Side-chain substitutions in a minibinder against a Chloroflexota DUF433 protein

A tyrosine, offering both an aromatic ring and a hydroxyl group, sits beside a phenylalanine on one helix of the target, a DUF433 domain-containing protein from Chloroflexota. The site also includes a tryptophan and arginine-rich loops, and the binder is a helical protein of 72 residues. All structures here are modeled, so every effect on binding is a prediction rather than a measurement.

Target sequence: MELILEKHIERTPEVRSGKPRIAGRRITVSDIIIWHFRMGLSLEEIAVKYDLSLSAVYAAVSYYFDHKDEIDAEIDAGQLFYEEQKQRSPSLLKEARIFVNGY

Starting binder: SKEELKQGVKNALALIKDGYAAQASRMASDLREEFKGDKRAEKILDKLEEILKDQSEDKFEKQAKELMEAVN

Here is the predicted structure of the unmutated complex.
Amino acid sequence: MELILEKHIERTPEVRSGKPRIAGRRITVSDIIIWHFRMGLSLEEIAVKYDLSLSAVYAAVSYYFDHKDEIDAEIDAGQLFYEEQKQRSPSLLKEARIFVNGY
Amino acid sequence: SKEELKQGVKNALALIKDGYAAQASRMASDLREEFKGDKRAEKILDKLEEILKDQSEDKFEKQAKELMEAVN
């Protein structure tokens, strides 16, 4: 049986620590998942905003569901790093938003 | 304030550098809302969004340096 899907997802050990990503781009599968499922952007909006083919965006979603534990772990690690970066912000409004949204 | 914008942009660039583009875009969106109506800040944040769209490793360090100079 031959696989009939173009290669849209790649990983390279030296690039983004080997994170699965859109072929030829820095955008990772976890980025697509966060934009869509956590931030509410449609897949079409993501494709337009980041100049990606719809095929590549859908391939990232397909990859996610086949590798869910791996990608969820990457997202969790990124959330911790994001929280560290936000702690450097002097804005009290951002601190209040963190308490509401980030736990 | 200018110092809040500068630190926010620096934090977003650190996220991009470490491979967390989605988190950086979230931070950029928060900054854009915070500085809504500030034309200088909006121009700076437009440049940050362009870095988010650019996928070349060769260009990132140059673009980030230029952006940090502009935000000062």

Each design is built on the running best, initially the starting binder, and compared with it. Substitutions always refer to the binder.

The first design combines R26I and D30S in helix 2 with E49G in helix 3, and predicted affinity is about the same. Isoleucine gives up arginine's hydrogen bond and packing with target Y82 and meets target M39 instead, perhaps an even trade. The other two positions had little contact to lose. None of these substitutions is kept.

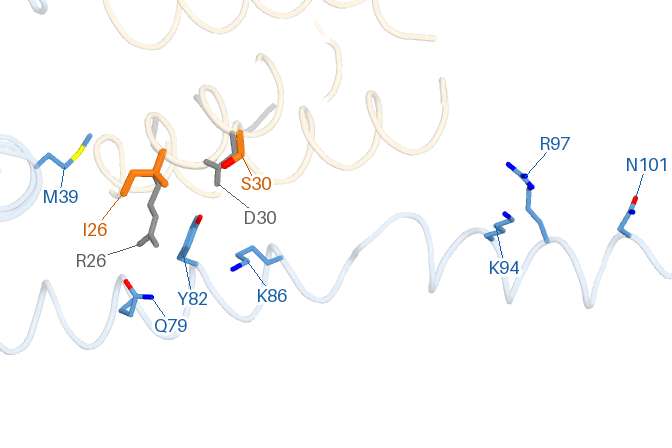
R26I and D30S near target M39, Y82 and K86, with old side chains gray, new ones orange and target residues blue. The close-ups each come from a single predicted structure, whose polar contacts are dashed; a bond that most other predictions lack is treated as absent in the text.

With L15Y, G19M and D30N, predicted affinity decreases sharply. Binder L15 in helix 1 normally rests against target F81, Y82 and Q85, while G19 in the following loop and D30 only graze the target. Extra bulk at 15 or 19 may not fit, but the model finds no reliable binding mode to inspect.

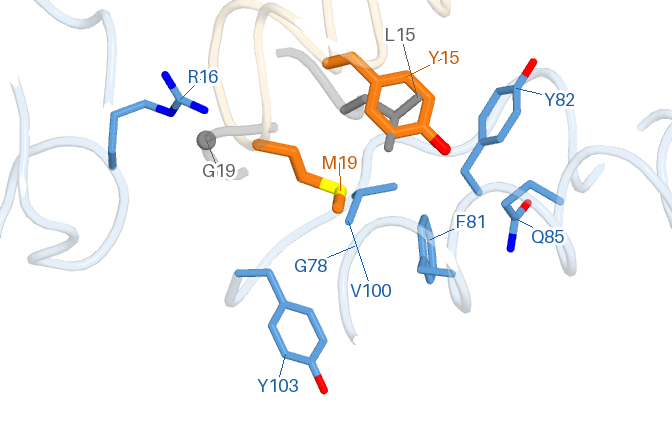
G19M and L15Y with target R16, F81, Y82 and Q85.

M27Y alone, in helix 2, is expected to reduce affinity. Tyrosine keeps methionine's contacts with target Y82 and K86 and adds a hydrogen bond to S89, but loses Q85. Binder E57 also loses its salt bridge to target R26. A flexible side chain may follow this surface better than a rigid ring.

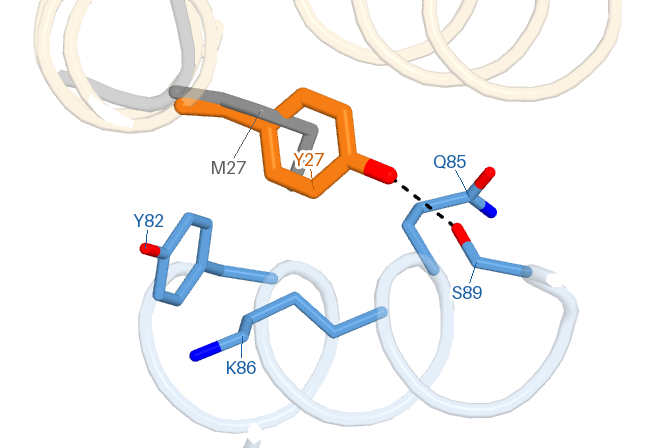
M27Y beside target Y82, Q85, K86 and S89.

Combining A21Y and S25W in helix 2 with L52M in helix 3 gives much lower predicted affinity. In the running best, the A21 backbone hydrogen-bonds to target D31, binder S25 bonds to target W35, and binder L52 brushes target Y50. The variant cannot be placed with confidence, possibly because two large rings crowd a close approach.

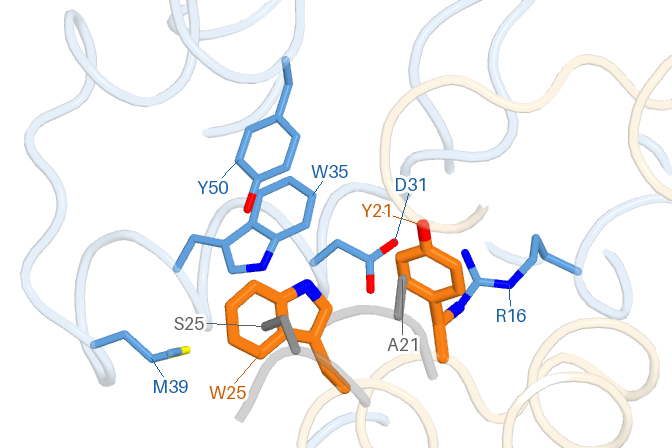
S25W and A21Y with target D31, W35 and Y50.

Predicted affinity is lower for L15Q, Y20A and R26M together. Glutamine at 15 retains only target F81, alanine in the first loop loses the ring's packing on target G78 and F81, and methionine touches target M39 and Y82 without a hydrogen bond. Binder N11 and D18 lose contacts too, so thinner coverage of the aromatic helix is a likely cause.

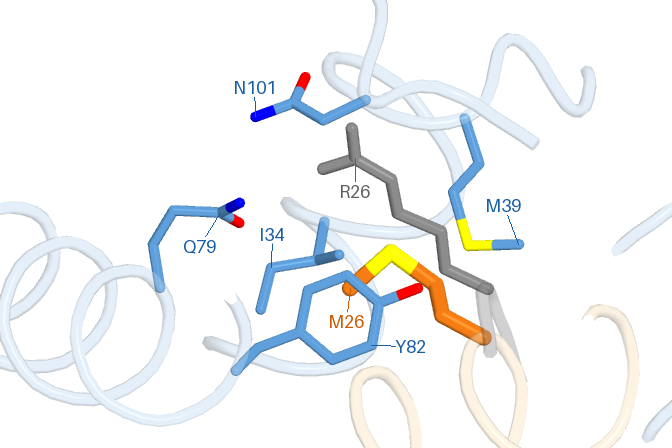
R26M near target M39, Q79 and Y82.

L15P is expected to reduce affinity greatly, and no dependable complex emerges. Proline lacks the backbone NH that a helix uses for hydrogen bonding, so it may distort helix 1 as well as remove leucine's contacts with target F81, Y82 and Q85.

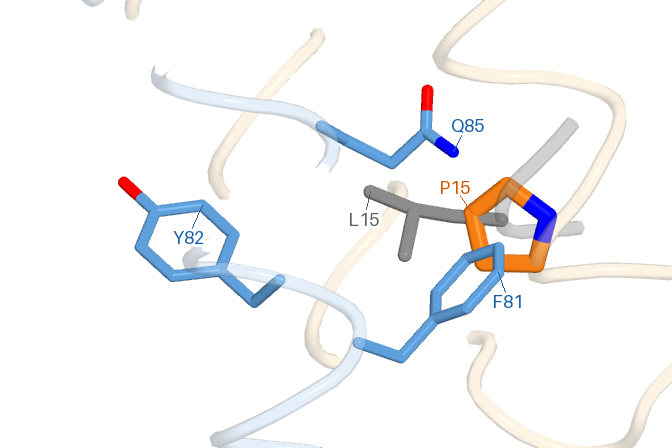
L15P with target F81, Y82 and Q85.

For Q55W and E57D, in the loop before helix 4, plus F60L within that helix, predicted affinity decreases. Tryptophan lies against target R16 and R26 but loses glutamine's hydrogen bond to the target I27 backbone. The shorter aspartate keeps the salt bridge to target R26 but not R16, and leucine loses phenylalanine's contact with target R26. Any of these losses could contribute.

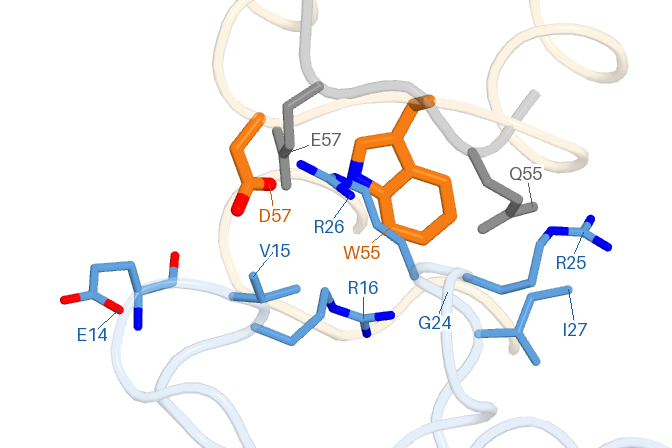
Q55W and E57D by target R16, R25, R26 and I27.

A design carrying L15M, L31D and S56Y has lower predicted affinity. Methionine holds only target Y82 of leucine's former partners, while the new loop tyrosine reaches target R25. Binder position 31 in helix 2 makes no lasting target contact either way, so any harm from its new charge might come through the binder's own fold.

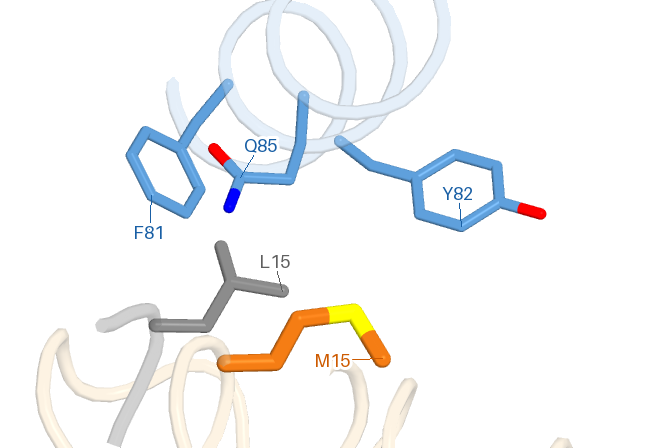
L15M against target F81, Y82 and Q85.

With Q23N in helix 2, predicted affinity increases. Glutamine lay against target G78 and Y82, whereas asparagine keeps the Y82 contact and hydrogen-bonds to the G78 backbone. Being one methylene shorter apparently positions the amide better. This design becomes the running best.

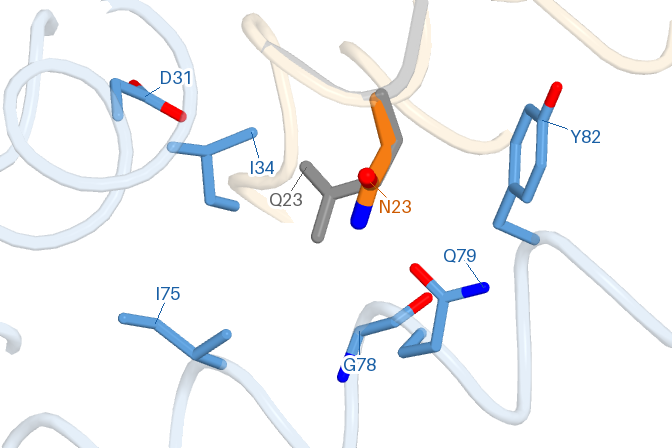
Q23N near target G78, Q79 and Y82.

E57I leaves predicted affinity essentially unchanged. Isoleucine loses the salt bridge to target R26 but still leans on that residue, suggesting that nonpolar contact can substitute here. Glutamate stays.

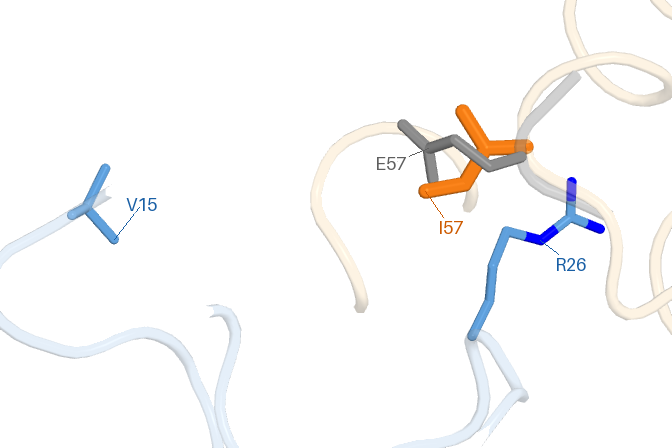
E57I with target V15 and R26.

N11S in helix 1 is expected to enhance affinity. Asparagine hydrogen-bonded to the backbone of target Q85, while serine bonds to its side chain and stays in close contact. The smaller residue may fit more comfortably between the helices, and it is carried forward with Q23N.

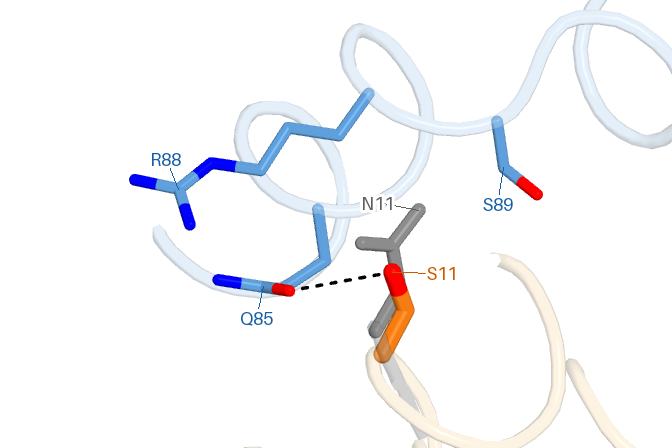
N11S beside target Q85, R88 and S89.

Adding I16A in helix 1 and S25E and D30E in helix 2 gives higher predicted affinity. Position 16 keeps its backbone hydrogen bond to target R26. Binder E25 bonds to and packs against both target W35 and Y50, where serine reached only W35. Binder E30 gains a hydrogen bond to target Y82 and a salt bridge to K86. The glutamates' longer reach is a plausible explanation, although no substitution is tested alone. All three join the running best.

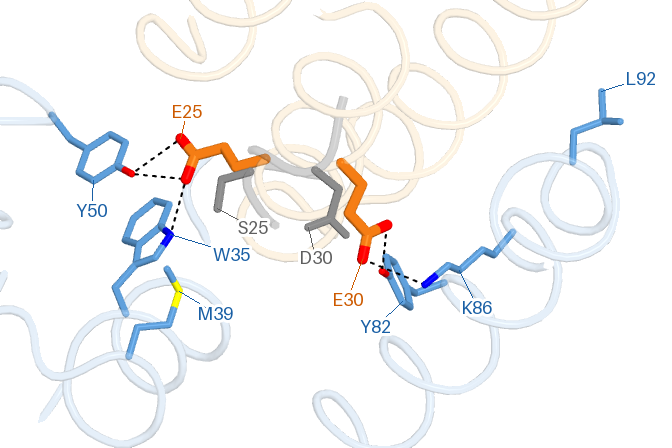
S25E and D30E with target W35, Y50, Y82 and K86.

Predicted affinity decreases with A22E in helix 2. Alanine nestles against target D31, I34 and W35, with its backbone bonded to D31. Glutamate loses all of this and touches target M39 as the binder shifts position. It is probably too large, and the nearby aspartate may repel it.

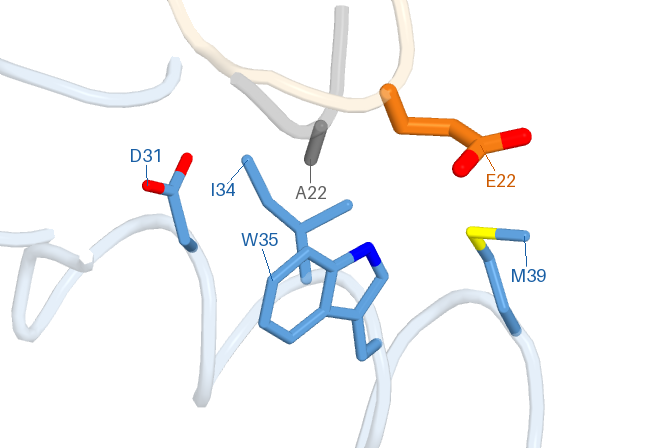
A22E near target D31, I34, W35 and M39.

Together, the loop substitutions Y20W, Q55E and E57M are expected to reduce affinity substantially. Tryptophan keeps most of tyrosine's packing, exchanging target A77 for E74. Binder E55 gains a salt bridge to target R25 but loses the backbone pairing with target R26, and methionine forfeits the salt bridges that E57 now makes with target R16, R21 and R26. A poorer hold on the arginine loops may be responsible.

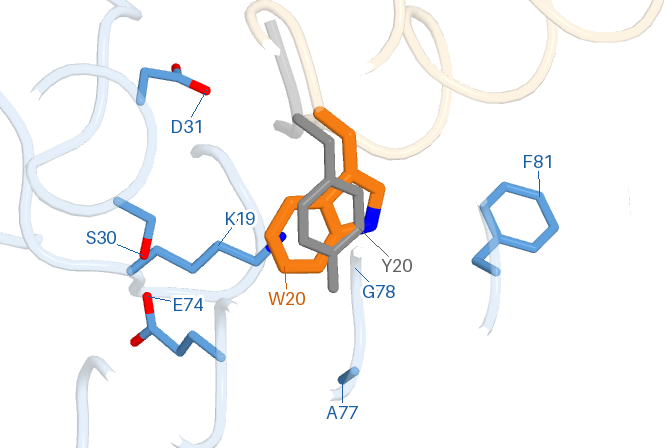
Y20W among target K19, E74, A77, G78 and F81.

A21N makes no appreciable difference to predicted affinity. Asparagine preserves the backbone bond to target D31 and adds hydrogen bonds to target R26 and D31, but binder K17 loses its bond to target R26 and binder K53 leaves target Y50. Gains and losses may cancel, and alanine is retained.

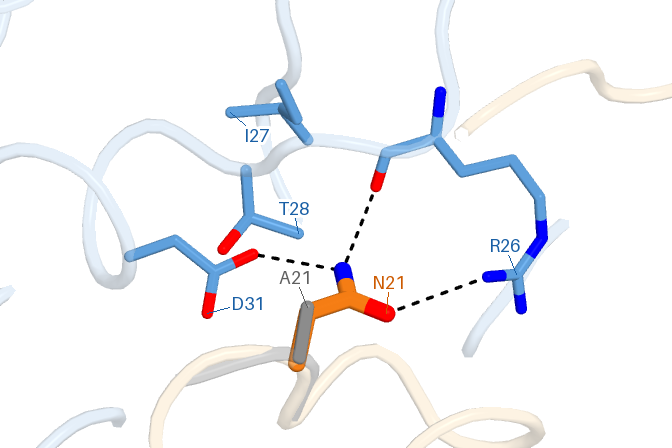
A21N with target R26, T28 and D31.

With A14G in helix 1, M27S and E57Q, predicted affinity is far lower. Serine loses methionine's packing across target Y82, Q85 and K86, and neutral glutamine only skims the target arginines. Position 14 has little contact before or after, though glycine may loosen the helix. Since E57I was tolerated in an earlier background, lost charge may not be the whole explanation.

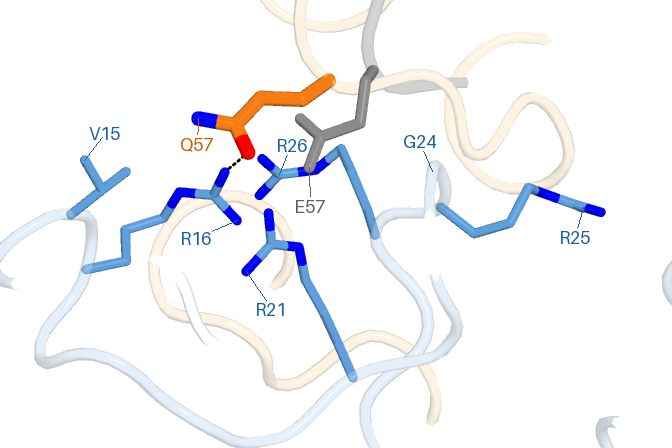
E57Q near target R16, R21, R25 and R26.

The best design overall carries N11S, I16A, Q23N, S25E and D30E. Its predicted affinity is much higher than the starting binder's, and its interface is modeled with confidence.

Final binder: SKEELKQGVKSALALAKDGYAANAERMASELREEFKGDKRAEKILDKLEEILKDQSEDKFEKQAKELMEAVN

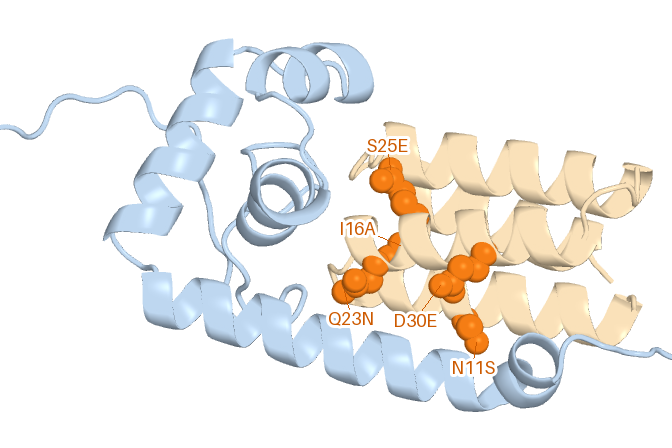
The whole final complex, with the target pale blue, the binder pale orange and the side chains that differ from the start as orange spheres.

The predictions favor a binder that covers target F81 and Y82 with leucine at 15, tyrosine at 20 and methionine at 27, supported by short hydrogen-bonding side chains at 11 and 23. Alanine at 22 suits the close approach to target D31, I34 and W35. Glutamates at 25 and 30, favored as a set with alanine at 16, reach target W35, Y50, Y82 and K86. Binder Q55, E57 and F60 cover the arginine loops, although the charge at 57 is not always needed.

The clearest things to avoid are proline at 15, glutamate at 22 and tyrosine at 27. Combined substitutions also argue, less directly, against bulky residues at 19, 21 and 25 and against replacing Q55. An added hydrogen bond does not reliably raise predicted affinity when existing contacts are lost along with it.